# Substitutions in a nanobody directed at a hemerythrin domain-containing protein

The target was a hemerythrin domain-containing protein from a Chlorobiota bacterium, possibly a single domain of it: MTSLITELIEEHKALKSLLSEVYNYISSTEKKIEFVNKLKDIVVAHIGKEDAELYPFLNKEAEKDANLKIKLDLFAKDWDGISEFANYYIEKYSKGEFDGSFADDTAKLLSTLRQRMMKEEISLYSEYDKRFKQ

The starting nanobody, numbered sequentially along its chain, was: QVQLVESGGGLVQAGGSLRLSCAASGFTISFHVAAWYRQAPGKEREWVAAINPTGDSTKYADSVKGRFTISRDNAKNTVYLQMNSLKPEDTAVYYCYVLAKREYWGQGTQVTVSA

Folding the sequences together gives this model.
Amino acid sequence: MTSLITELIEEHKALKSLLSEVYNYISSTEKKIEFVNKLKDIVVAHIGKEDAELYPFLNKEAEKDANLKIKLDLFAKDWDGISEFANYYIEKYSKGEFDGSFADDTAKLLSTLRQRMMKEEISLYSEYDKRFKQ
Amino acid sequence: QVQLVESGGGLVQAGGSLRLSCAASGFTISFHVAAWYRQAPGKEREWVAAINPTGDSTKYADSVKGRFTISRDNAKNTVYLQMNSLKPEDTAVYYCYVLAKREYWGQGTQVTVSA
Repeated sequence: MTSLITELIEEHKALKSLLSEVYNYISSTEKKIEFVNKLKDIVVAHIGKEDAELYPFLNKEAEKDANLKIKLDLFAKDWDGISEFANYYIEKYSKGEFDGSFADDTAKLLSTLRQRMMKEEISLYSEYDKRFKQ
Repeated sequence: QVQLVESGGGLVQAGGSLRLSCAASGFTISFHVAAWYRQAPGKEREWVAAINPTGDSTKYADSVKGRFTISRDNAKNTVYLQMNSLKPEDTAVYYCYVLAKREYWGQGTQVTVSA
């Protein structure tokens, strides 16, 4: 694996670890906000690295590879839906606007993020490793 | 249907101010770097300013430092450019830009600064 993909996978592990520990954060409003802010910080940093290092390279390669272009378009569309929900979640709950939706919203976000990370590790990251090692 | 839509351009006298807005729809910009570019008549498009996803780190072209301020409101899915002390040389079409899984560009808004 390239150093970039190694770093991205380690960031996925950090996020998965936080998600698996959510039960440690439900005891008070302050702990819930702490969880949301930790989640936000990890996601923002991770997406920033992908935007700066992963996608510019792959989009350049996709100019000469139609199958890669199709894959990148699918991953971008998938992210559009995830990011809309993630932003809703973070904006609402970082302000302390907890209500009866919090448990269901949290479960949906965790499931959605886990699925996205799996797709990236199985499919997208290998496209980078195939090409960059040269 | 992904869009970036700029607004707030217009005609202003030298020394004046304008605030540009860029509203995103069809995707969420809160996790992505945003920027403003401009293109004057007969010139290449040039970078003006950039802002990180959280809004706490900004960068500016030398020609606009101290006069322009880039900002964002992630709850509104919007990026702003506050332009103060405008000069005739700032006359251009201003474009909103977001670097995400691909590059997104707005349609542009005209800013005209009269002497």

All structures and outcomes below were predicted by computation, and none was tested experimentally.

## L99->I and R102->K

With L99->I and R102->K in CDR3, the binder was predicted to grip the target less well than the template, initially the starting design. Binder L99 had only grazed target D51, whereas R102 had formed a salt bridge with target D73. Lysine keeps the charge but is shorter and offers fewer hydrogen bonds. The candidate could not be placed reliably, so neither substitution could be singled out.

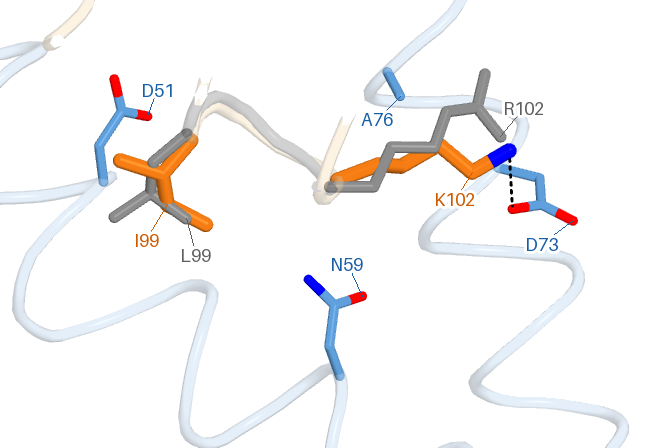
L99->I and R102->K near target D51, N59, D73 and A76, with old side chains gray, new ones orange and target residues blue. Dashes in these pictures mark polar contacts in a single prediction; the text counts only contacts that most of the models share.

## H32->W and K101->L

H32->W in CDR1 and K101->L in CDR3 left the nanobody a weaker binder in the prediction, with an uncertain position on the target. Binder H32 had hydrogen-bonded to target D51 and W79, and K101 had formed salt bridges with target E50 and D51. Replacing both with more hydrophobic residues may have left this acidic patch without polar partners.

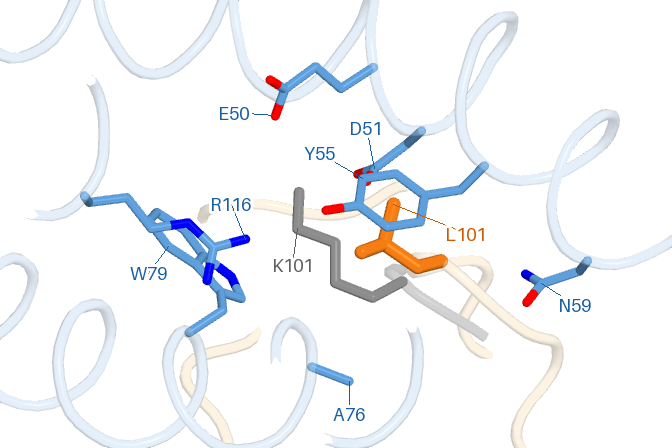
K101->L, laid onto the template's pose, among target E50, D51, Y55, W79 and R116.

## F27->R and F31->Y

Once the binder acquired F27->R and F31->Y in CDR1, the complex was expected to be less stable. Binder F27 had rested against target D80, while F31 had nestled among target V43, V44, I47, W79, S83, A86, N87 and I90. That largely nonpolar pocket may have had no place for a hydroxyl, although the paired substitutions and the lack of a dependable model left this unproven.

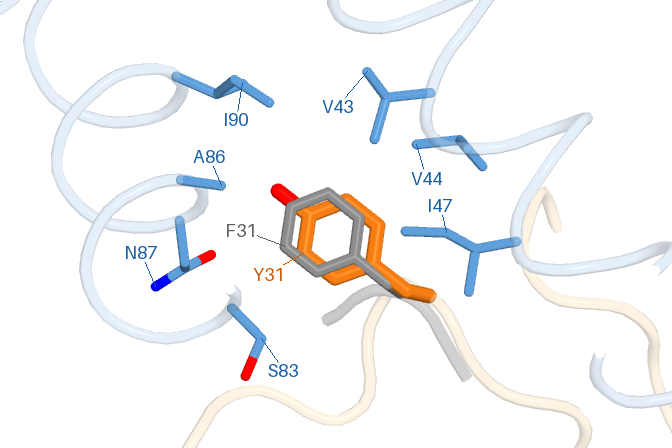
F31->Y among target V43, V44, I47, A86 and I90.

## P53->I

For the P53->I candidate, predicted affinity fell relative to the template. Binder P53, in CDR2, had lain against target V44, and no clear binding mode emerged without it. Isoleucine is also nonpolar, so proline's compact shape or its restraint of the loop probably mattered.

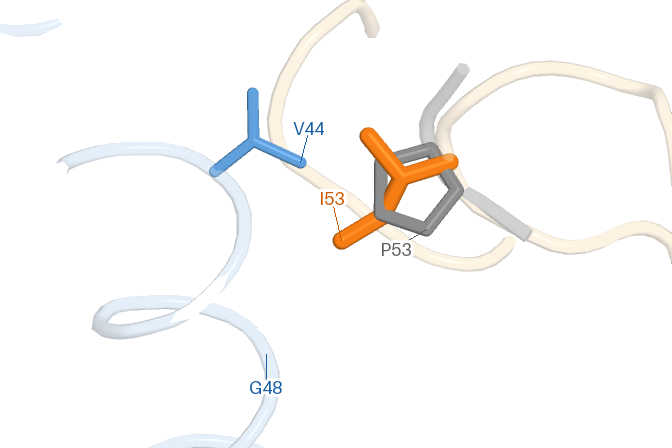
P53->I beside target V44 and G48.

## T28->L and S30->L

With T28->L and S30->L in CDR1, the modelled grip on the target was worse and the arrangement unresolved. Binder T28 had contacted target S83 and N87 and hydrogen-bonded to the backbone of E84, while S30 had hydrogen-bonded to target N87. Leucine side chains can make neither bond, and their bulk may have fitted poorly against this polar helix face.

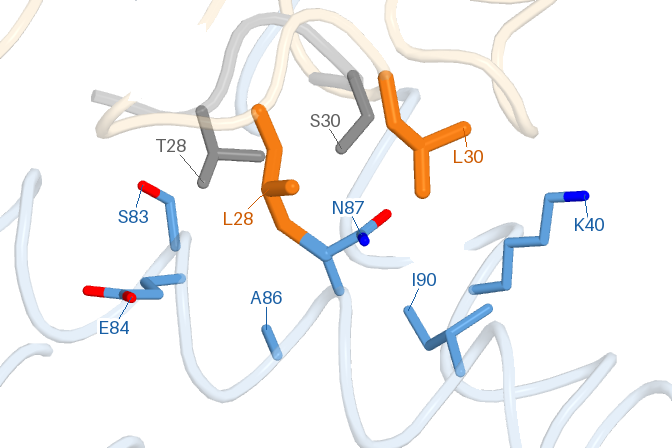
T28->L and S30->L near target S83, E84, N87 and I90.

## A100->R and Y104->H

A100->R and Y104->H in CDR3 gave a binder predicted to be weaker. Binder A100 had only brushed target D51 and Y55, as Y104 had target D80. Although arginine might complement an aspartate, there may have been too little room for it. No trustworthy structure was available to confirm this or apportion the loss.

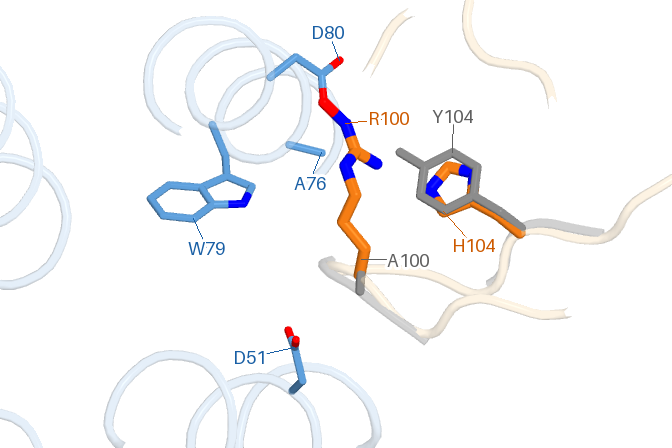
A100->R and Y104->H near target D51, A76, W79 and D80.

## T28->G and F31->S

When the binder took on T28->G and F31->S, the computed complex became less stable and its geometry doubtful. Glycine removed the side chain that had met target S83, E84 and N87, and serine removed the ring from the pocket around target V43 and I90. Lost packing was a plausible cause, though the two effects were not separated.

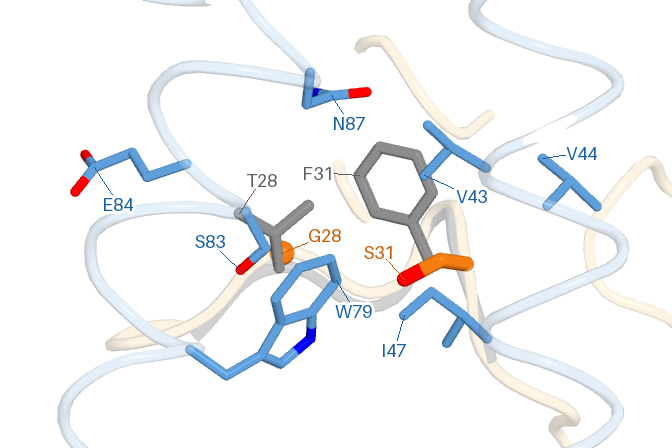
T28->G and F31->S, laid onto the template's pose, near target V43, I47, W79, S83 and N87.

## A100->T

For the A100->T candidate, computed affinity dropped, and the binder could not be positioned with confidence. Alanine had made only marginal contact with target D51 and Y55. That so modest an enlargement was unfavorable on its own suggested either tight space or a loop conformation unsuited to a branched side chain.

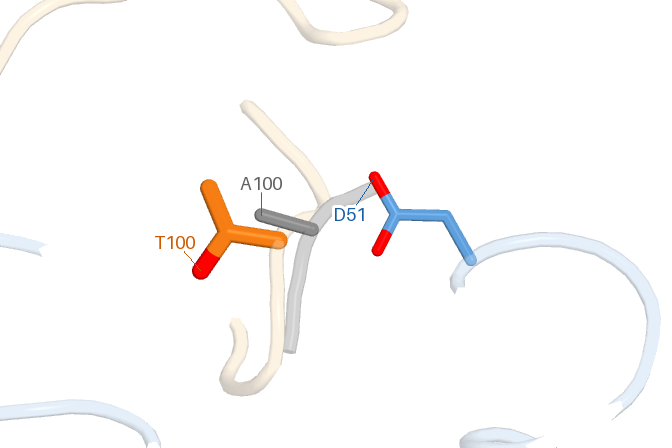
A100->T beside target D51.

## K101->Q

With K101->Q, the binder was predicted to hold the target better. Like lysine, glutamine lay against target Y55, A76 and W79 and kept a backbone hydrogen bond with target N59. It gave up the salt bridges with target E50 and D51 but also removed a positive charge from beside target R116. Relieving that repulsion while remaining polar, as leucine had not, may have outweighed the loss. This candidate became the template.

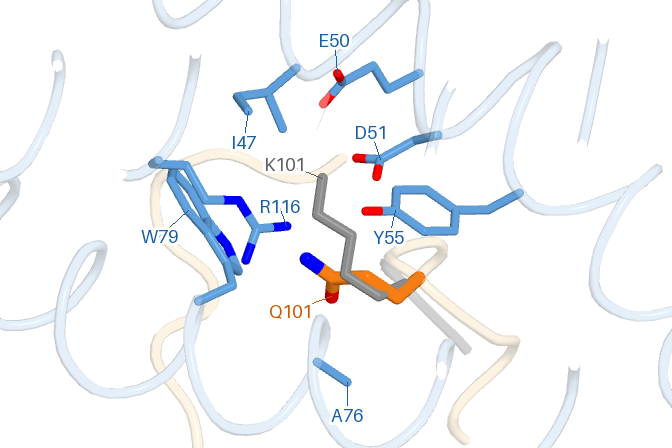
K101->Q among target E50, D51, Y55, A76, W79 and R116.

## L99->K and A100->G

L99->K and A100->G made the nanobody a much stronger binder in the prediction. Direct contacts changed little: K99 skimmed target D51 and now P56, and G100 remained at the edge of target D51 and Y55. Binder R102, however, settled against target A76 and no longer lay near the like charge of target K69. Glycine may have let CDR3 relax, and lysine may have suited the acidic surroundings, but neither was tested alone. Both were carried forward.

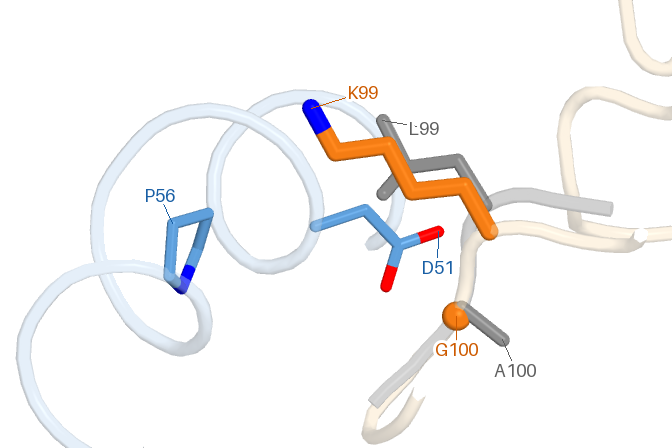
L99->K and A100->G near target D51 and P56.

## K99->Q and G100->H

After the binder acquired K99->Q and G100->H, the complex was expected to be far less stable. Binder Q99 pressed more closely on target D51, and H100 lightly touched target D51, W79 and D80, yet the added contact did not help. The result agreed with a preference for a minimal residue at position 100, although losing the charge at position 99 could also have contributed.

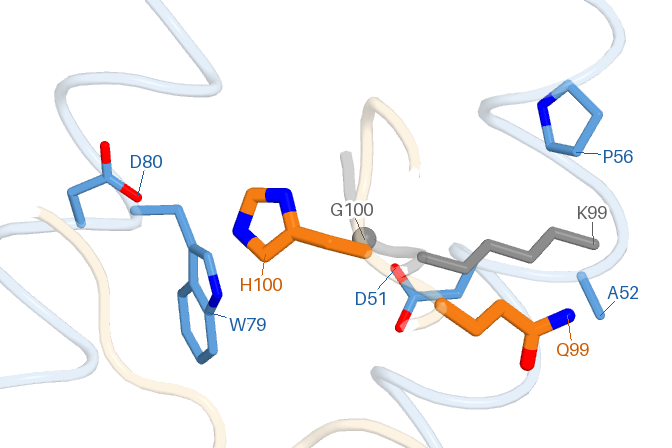
K99->Q and G100->H near target D51, P56, W79 and D80.

## P53->L

For the P53->L candidate, predicted affinity fell sharply, and no credible placement was found. Leucine, like isoleucine, did not stand in for proline against target V44. Since the two branch differently, their shared bulk or the loss of proline's rigidity was the likelier explanation.

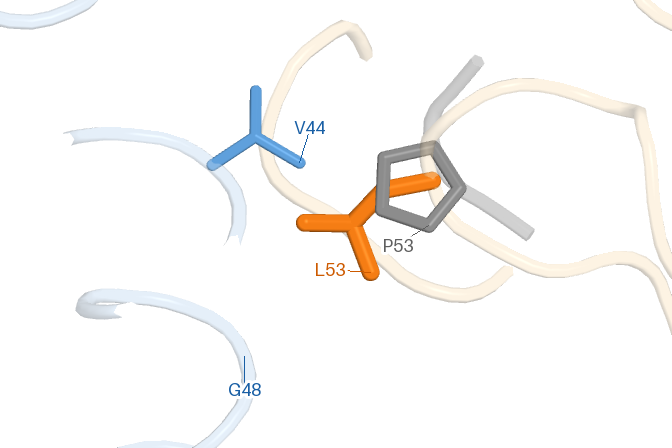
P53->L beside target V44 and G48.

## V33->E and A34->V

With V33->E and A34->V at the end of CDR1, the modelled grip improved. Neither position touched the target consistently, before or after. Binder H32 lost its packing against target W79, and R102 lost its salt bridge with target D73, so the contacts did not explain the gain. An indirect effect on loop shape was possible. This candidate became the template.

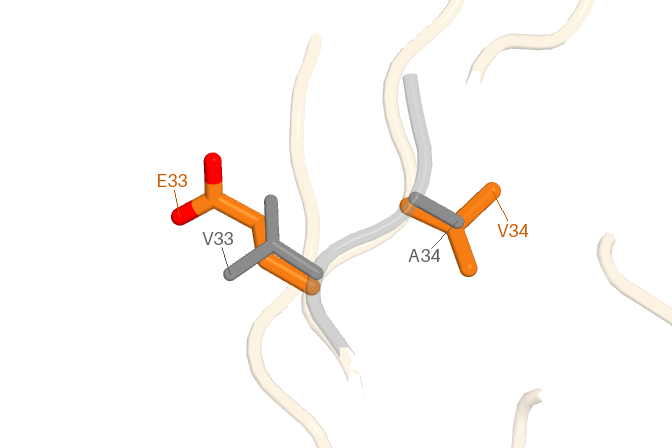
V33->E and A34->V, with no target residue close enough to be drawn.

## S30->H and Y104->F

S30->H and Y104->F left a binder predicted to be much weaker. Binder H30 kept the hydrogen bond to target N87 and added packing against N87, I90 and E91, while F31 regained contact with target I47. Binder F104 lost tyrosine's faint contact with target D80. These changes did not account for so large a loss, which could have arisen from bulk at position 30 or the missing hydroxyl at 104.

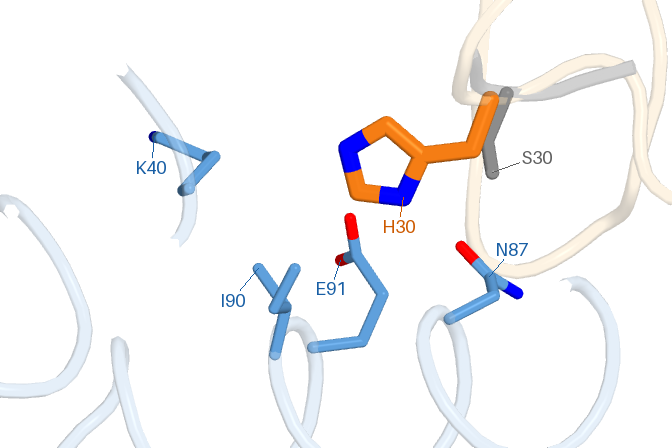
S30->H near target K40, N87, I90 and E91.

## F27->K

When the binder acquired F27->K, the computed complex was about as stable as before. Phenylalanine by then only grazed target D80, and lysine formed a salt bridge with it. Binder R102 recovered its salt bridge with target D73 but left target A76. Exposed ion pairs compete with water, which may explain the absence of a net gain. The template was retained.

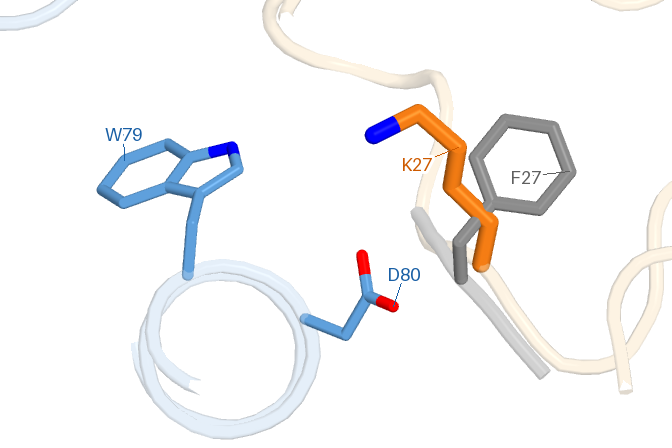
F27->K beside target W79 and D80.

## G26->F and S30->N

For the candidate with G26->F and S30->N in CDR1, predicted affinity declined. Binder F26 extended glycine's slight contact with target D80 to E84, and N30 kept the hydrogen bond to target N87 while also resting against it. Binder F27 gained a backbone hydrogen bond with target E84, but T28 lost its bond to that residue, and framework N74 lost a backbone hydrogen bond with target N87. Either enlargement may have displaced the loop.

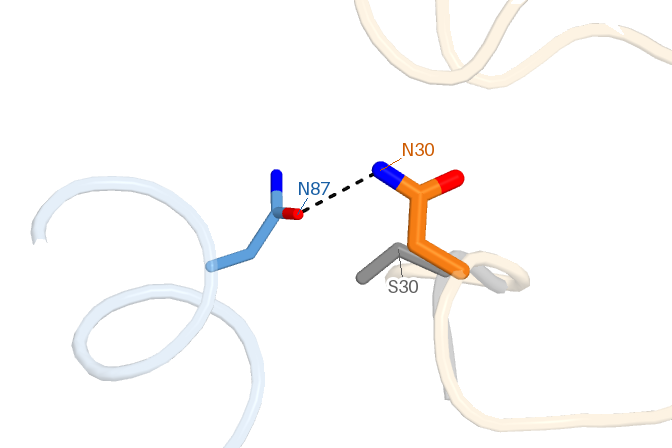
S30->N beside target N87.

## T28->K

With T28->K, the binder was predicted to grip the target less well. Lysine lay along target S83, E84 and N87 and made a backbone hydrogen bond with S83, but threonine's bond to the E84 backbone disappeared. Binder H32 regained packing on target W79, while N74 again lost its bond with target N87. Together with the leucine and glycine candidates, this suggested that a short hydroxyl-bearing side chain suited the site.

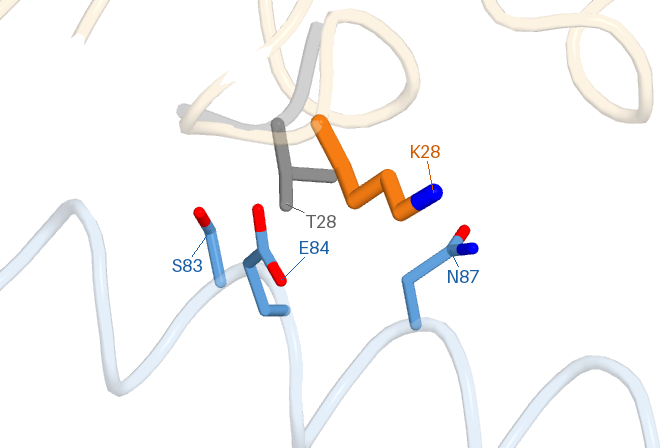
T28->K beside target S83, E84 and N87.

## The final design and the preferences of the target

The best design combined V33->E, A34->V, L99->K, A100->G and K101->Q. It had a confidently modelled interface and was predicted to bind far better than the starting nanobody.

Its sequence was: QVQLVESGGGLVQAGGSLRLSCAASGFTISFHEVAWYRQAPGKEREWVAAINPTGDSTKYADSVKGRFTISRDNAKNTVYLQMNSLKPEDTAVYYCYVKGQREYWGQGTQVTVSA

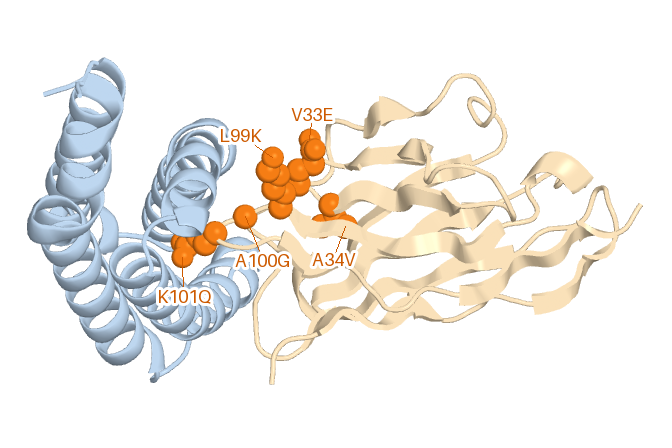
The final complex, with the target pale blue, the binder pale orange and side chains differing from the start as orange spheres.

In CDR1, the predictions favored phenylalanine at binder position 31, seated among target V43, W79, S83, A86, N87 and I90. Around it they favored the small hydroxyl-bearing T28 and S30, bonding to target E84 and N87, and H32, bonding to target D51 and W79. Of these, only position 28 was varied alone. In CDR2, proline at 53 was preferred against target V44, and framework N74 added contacts with target N87 and E91.

In CDR3, the predictions favored neutral, polar glutamine at 101, which hydrogen-bonded to target Y55 and lay against A76 and W79 in the final model. It was best preceded by K99 and G100 and followed by R102, resting on target A76. Binder E33 and V34 helped as a pair without steady contact.

The predictions argued against larger residues at binder positions 28, 30, 53 and 100, replacement of F31, and a positive charge at 101 beside target R116. Extra contacts or salt bridges did not in themselves raise predicted affinity.